Q: The target is an SH3b domain-containing protein: MSTERVEEVGRAGGTGDGGGAAPAATAEALRYYSVAPGVRLNVRSGPGTGYSVVRLLPEGARIQIYCQTPGTSVSGPYGTSNIWDNIGDGEYVSDAYVQTGSDGYVRPRCA
The starting design is a 92-residue minibinder: NPPVEGGSIEAAIKVLRISERGFLELSPNRQRSMIRWGRNNYREFLRESRSPAKKERVRRELLRLAKRLVRFPGISPAALAEARRFLRELRQ

Computed backbone of the complex, before any changes:
Amino acid sequence: MSTERVEEVGRAGGTGDGGGAAPAATAEALRYYSVAPGVRLNVRSGPGTGYSVVRLLPEGARIQIYCQTPGTSVSGPYGTSNIWDNIGDGEYVSDAYVQTGSDGYVRPRCA
Amino acid sequence: NPPVEGGSIEAAIKVLRISERGFLELSPNRQRSMIRWGRNNYREFLRESRSPAKKERVRRELLRLAKRLVRFPGISPAALAEARRFLRELRQ
């Protein structure tokens, strides 16, 4: 069994190999979450629809959430939410499109 | 085209193809929200499309998916009500 995979929701991790090999001996590996199928989700420079789109996630993307913060309210397949997920430096996606299994926060608030 | 976090009819169809297991792992509120979001994308598609043939193809596919959702044995009451409302809309 592919033991290093902490991503269990959605597709098996065939795509995320480039960035996942952190030496996280002291911290539990960050879980991967699937983005809603069929969606090329905007990645924004901040937690809101008023921030610039810096890239699009491909369909079937899986992401790690480093921290979460409130921002613009968005309606998506997983509800209406003001939660934005930090997925990299200056990179935010709306939690309304992310399969966390929760209606609330699953990671610490961003600083 | 959309600067907003976007749905599309294609995304809605793919989301609603969810497996029974995947759907039942969602909270009751998320189950209902997914169906409502699918319906909202269908309504937007109806306003934008100028193809009666494509409208009929989409309606038929969504009807099939909504019928499947109402049959999931563990579907929450709120999600079931939402799916039944969507079915009524699709039959008209």
How does it sit?

A: The structures and binding outcomes here are all computed, not measured. The binder's N-terminal loop lies against target Asn42, Arg44 and Tyr97, while its first helix meets Pro37, Gly38 and Glu59. From its third helix, Met34 and Trp37 cover the target's Gly76–Tyr78 loop, and Arg30 pairs with target Asp103.

Q: What happens with binder valine 4 to glutamate and tryptophan 37 to asparagine?

A: Val4 only brushes target Asn42 and Arg44, whereas Trp37 rests against Gly76, Pro77 and Tyr97. The pair is expected to hurt greatly. No reliable binding arrangement emerges. Losing the broad aromatic ring is a plausible cause, though the changes aren't separated.

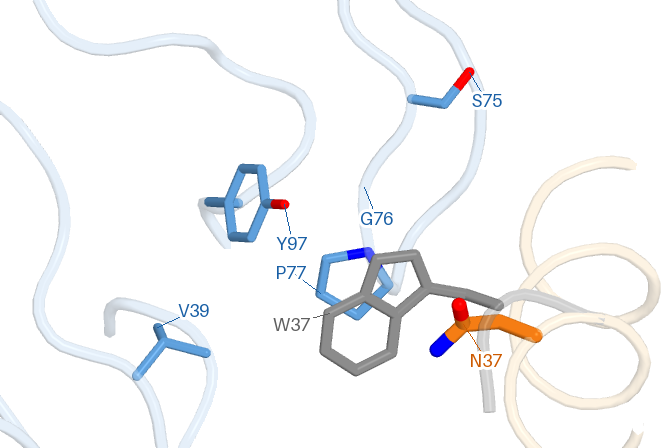
Tryptophan 37 to asparagine near target Gly76, Pro77 and Tyr97, with the old side chain gray, the new one orange and target residues blue. In every panel, a dashed line is a polar contact in that particular model; the text follows the consensus of the predictions, so the two can differ.

Q: And alanine 11 to glycine with serine 33 to aspartate?

A: Ala11 grazes target Pro37–Val39, and Ser33 grazes Gly76–Gly79. This variant is computed to be unfavorable, and its placement is uncertain. Glycine may loosen the helix, or aspartate may bring charge where nothing compensates for it.

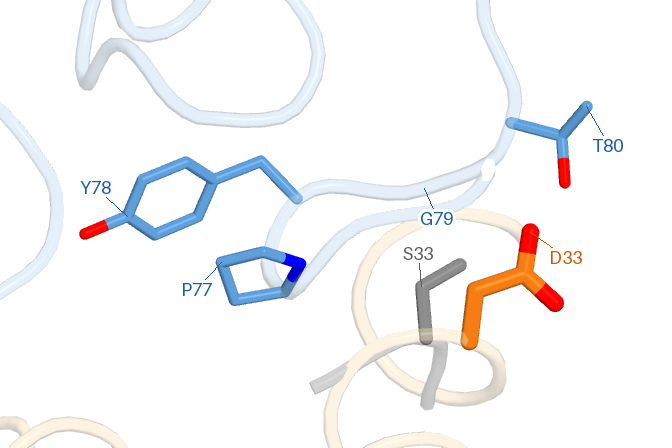
Serine 33 to aspartate beside target Pro77, Tyr78 and Gly79.

Q: What about leucine 26 to tryptophan with methionine 34 to glutamate?

A: Both original residues lean on target Tyr78, and Met34 shares a backbone hydrogen bond with Pro77. The modelled interface deteriorates sharply, leaving no dependable pose. Either added bulk or charge against the tyrosine ring could be responsible.

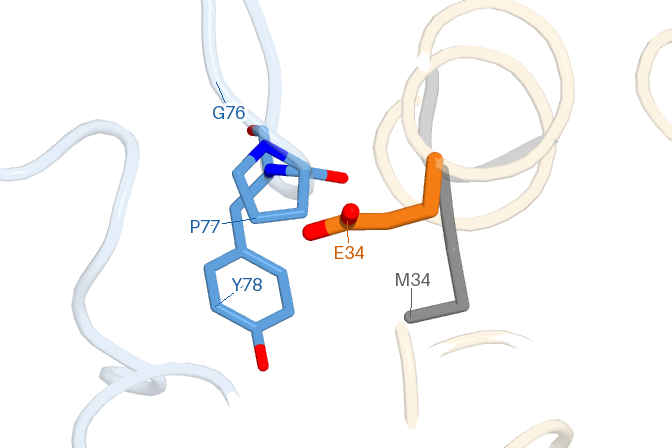
Methionine 34 to glutamate, overlaid on the earlier pose near target Pro77 and Tyr78.

Q: How does proline 3 to alanine fare?

A: Pro3 hydrogen-bonds through its backbone to target Asn42 and Arg44. Predicted binding is essentially unchanged. Ala3 keeps the Asn42 bond, suggesting the proline ring matters little. The starting design remains the baseline.

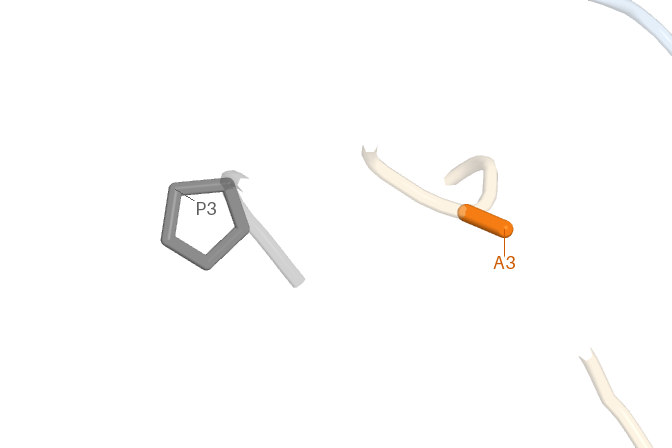
Proline 3 to alanine, with the old binder overlaid on the new pose and no target residue close enough to draw.

Q: And methionine 34 to arginine?

A: Met34 is the residue lying against target Pro77 and Tyr78. The variant is predicted to bind far more weakly and cannot be placed with confidence. Together with the glutamate variant, this suggests that the spot prefers a nonpolar side chain to either charge.

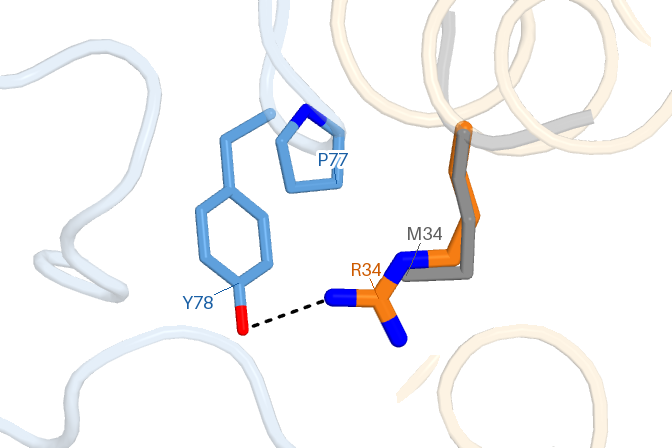
Methionine 34 to arginine beside target Pro77 and Tyr78.

Q: What does alanine 11 to proline do?

A: Ala11 sits in the first helix, lightly touching target Pro37–Val39. The change is expected to hurt, and no clear pose results. Proline, like glycine, is poorly suited to helices, so alanine may serve mainly to preserve local shape.

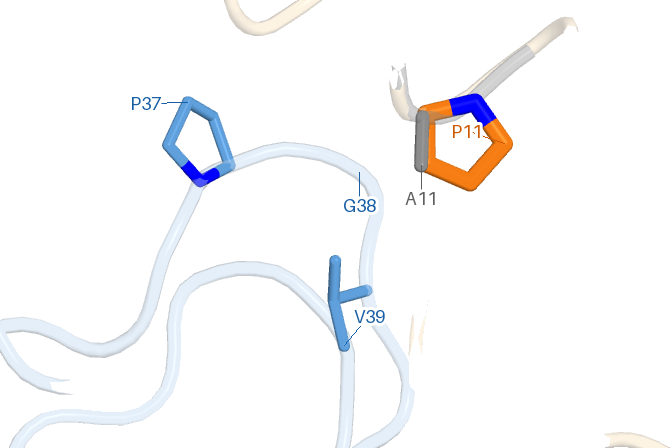
Alanine 11 to proline, overlaid on the earlier pose near target Pro37, Gly38 and Val39.

Q: And proline 2 to tyrosine?

A: Pro2 just reaches target Asn42. The change is computed to be about neutral and is not kept. Tyr2 finds no lasting contact, perhaps because this end of the chain is mobile.

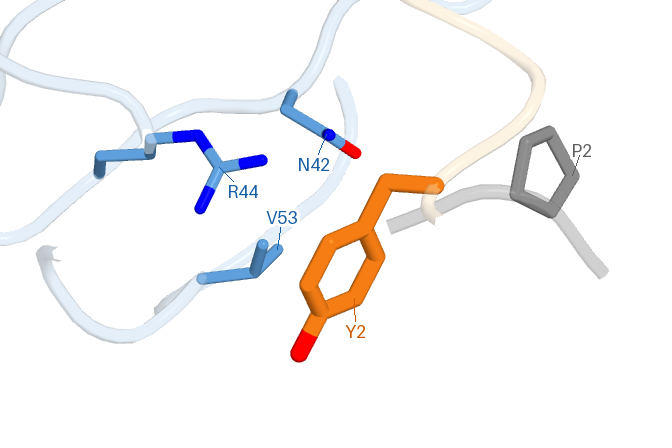
Proline 2 to tyrosine with target Asn42, Arg44 and Val53.

Q: What about lysine 14 to glutamate with serine 33 to threonine?

A: Lys14 touches target Gly38 and forms a salt bridge with Glu59, while Ser33 skims Gly76–Gly79. Much weaker binding is predicted, without a trustworthy pose. Repulsion from target Glu59 is a likely reason, but threonine's branched side chain could contribute.

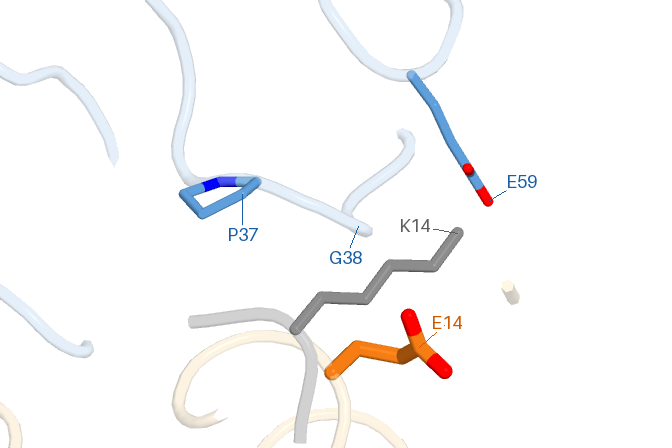
Lysine 14 to glutamate near target Pro37, Gly38 and Glu59.

Q: And tryptophan 37 to methionine?

A: Trp37 spans target Gly76, Pro77 and Tyr97. Replacing it is computed to be strongly unfavorable, and the binder's position becomes uncertain. Hydrophobicity alone seems insufficient: neither methionine nor asparagine offers a flat ring to stack against proline.

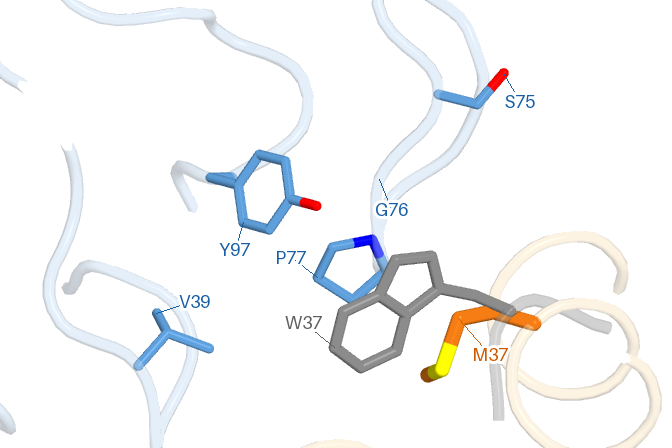
Tryptophan 37 to methionine near target Gly76, Pro77 and Tyr97.

Q: What happens with serine 33 to alanine?

A: Ser33, in the third helix, has only glancing contact with target Gly76–Gly79. The modelled interface improves greatly, making this the new baseline. Ala33 itself still touches little, but binder Ser27 gains a backbone hydrogen bond with target Gly101. Binder Arg30 gains a salt bridge with Asp95 and contact with Ser102, while Trp37 loses Tyr97. Alanine may steady the helix and, lacking a hydroxyl, let it settle better.

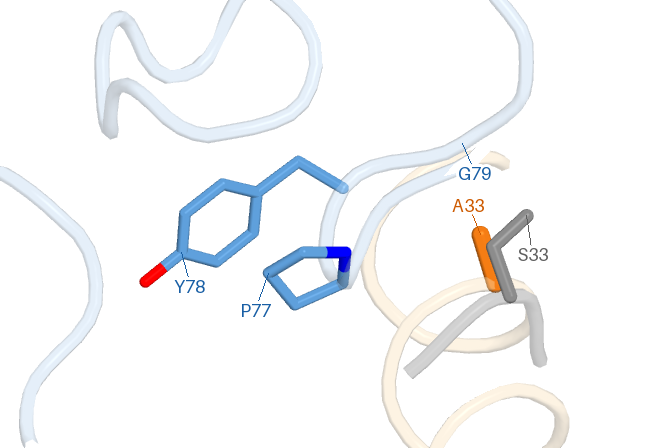
Serine 33 to alanine beside target Pro77, Tyr78 and Gly79.

Q: And glycine 6 to leucine?

A: The backbone of Gly6 hydrogen-bonds to target Tyr97. This variant is predicted to bind more weakly than the new baseline. Leu6 lies against target Arg40 instead, so the lost bond may depend on glycine's small size or flexibility.

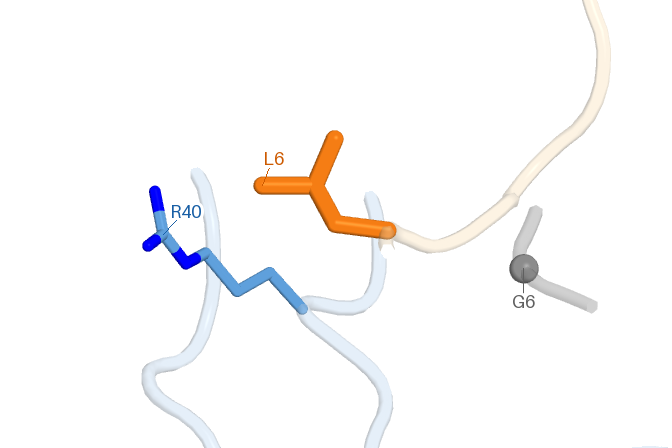
Glycine 6 to leucine near target Arg40, with the old binder overlaid on the new pose.

Q: How does valine 15 to tyrosine fare?

A: In the baseline, Val15 contacts target Pro37 and Pro77. The change is expected to hurt considerably. Tyr15 keeps both and reaches Tyr78, but binder Lys14 loses target Pro37, and binder Ser27 loses its bonds to Gly101 and Asp103. The large ring probably nudges the binder out of position.

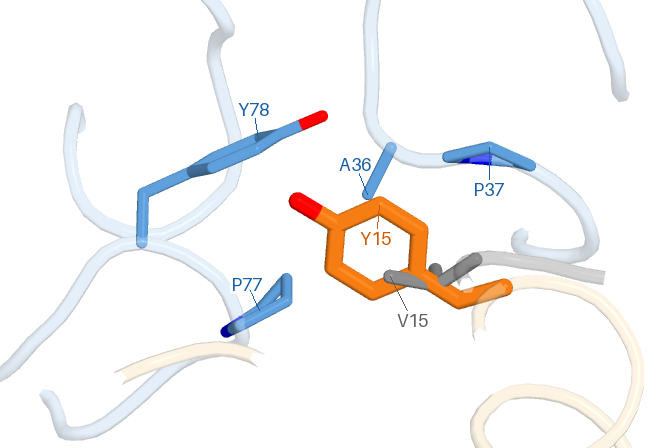
Valine 15 to tyrosine among target Pro37, Pro77 and Tyr78.

Q: What about leucine 26 to methionine?

A: Leu26, in a loop, now only brushes target Tyr78 and Gly101. The variant is predicted to bind much more tightly and becomes the baseline. Met26 nestles against both, and binder Arg30 also gains contact with Gly101. A flexible, unbranched chain seems to reach where leucine could not.

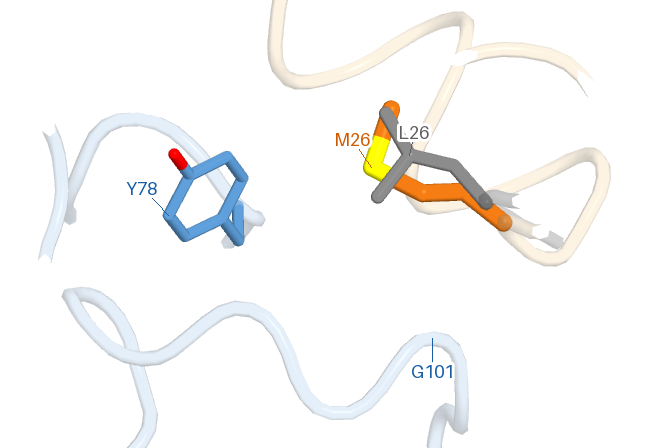
Leucine 26 to methionine near target Tyr78 and Gly101.

Q: And arginine 30 to glycine with alanine 33 to glutamate?

A: Arg30 pairs with target Asp95, hydrogen-bonds to Thr100 and the backbones of Tyr78, Val98 and Ser102, and lies against Gly101. Ala33 grazes target Pro77–Gly79. The modelled interface deteriorates severely. Gly30 holds no stable contact, Glu33 meets Gly79, and binder Met26 and Ser27 both lose Gly101. Removing arginine's network is the likeliest cause, though glutamate may share the blame.

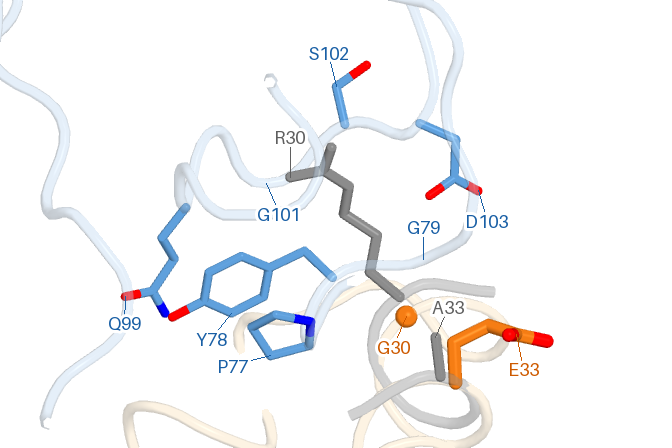
Arginine 30 to glycine and alanine 33 to glutamate near target Tyr78, Gly79, Gly101 and Ser102.

Q: What do valine 15 to leucine and glutamate 25 to leucine do?

A: Val15 rests on target Pro37 and Pro77, while Glu25, in the second helix, scarcely reaches Gly101. The pair is expected to help, and both join the baseline. Leu15 adds target Tyr78, whereas Leu25 stays peripheral. Binder Met26 gains Gln99 and Met34 regains Tyr78, though Val4 loses Val39 and Arg30 its bond to Tyr78. Leucine 15 may fill the space without tyrosine's bulk, but neither change is isolated.

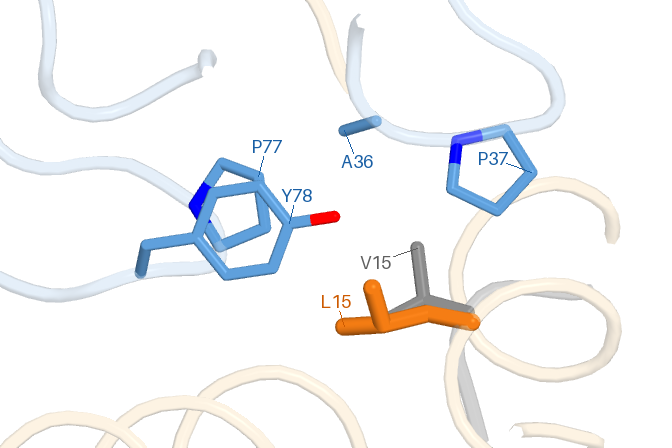
Valine 15 to leucine among target Pro37, Pro77 and Tyr78.

Q: And glutamate 5 to tryptophan with glycine 6 to isoleucine?

A: Glu5 forms a salt bridge with target Arg44, hydrogen-bonds to Asn42 and touches Tyr97, to which Gly6 also bonds. The combination is computed to be unfavorable. The binder shifts, with Trp5 merely skimming target Gly38 and Ile6 skimming Arg40. The bulkier residues apparently cannot make up for the lost polar contacts.

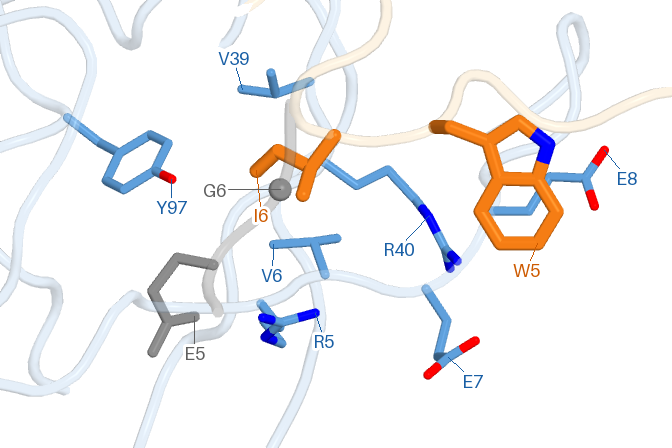
Glutamate 5 to tryptophan and glycine 6 to isoleucine near target Val39, Arg40 and Tyr97, with the old binder overlaid on the new pose.

Q: Which design comes out best overall?

A: The one combining serine 33 to alanine, leucine 26 to methionine, valine 15 to leucine and glutamate 25 to leucine. It is predicted to bind far more tightly than the start, with a confidently modelled interface.
Its sequence is: NPPVEGGSIEAAIKLLRISERGFLLMSPNRQRAMIRWGRNNYREFLRESRSPAKKERVRRELLRLAKRLVRFPGISPAALAEARRFLRELRQ

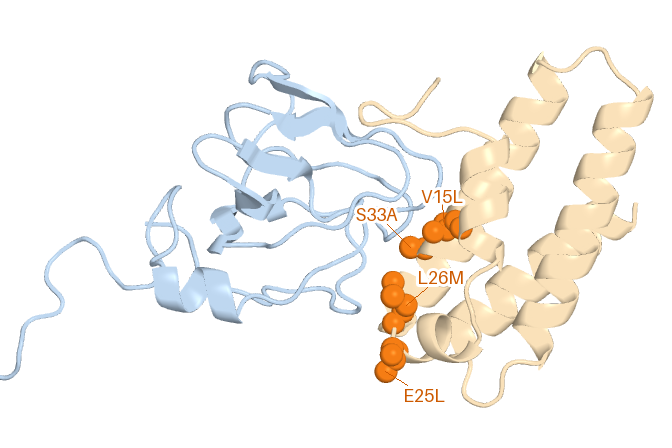
The whole final complex, with the target pale blue, the binder pale orange and side chains that differ from the start as orange spheres.

Q: What does this target want from a binder?

A: The predictions favor close nonpolar packing around target Pro77 and Tyr78. On the binder, that means tryptophan's broad ring at 37, methionines at 26 and 34, a small alanine at 33 and a medium aliphatic side chain such as leucine at 15.

They also favor polar anchors around that patch: binder Arg30 for target Asp95 and the Val98–Ser102 loop, Lys14 for Glu59, and Glu5 for Asn42 and Arg44. Binder Gly6 and Ser27 add backbone bonds to target Tyr97 and Gly101, respectively, and position 11 appears to prefer helix-friendly alanine.

They disfavor charge at binder position 34, losing the ring at 37, tyrosine at 15, bulk at 6 and proline at 11. Acidic residues at 14 and 33 are suspect too, though seen only alongside other changes.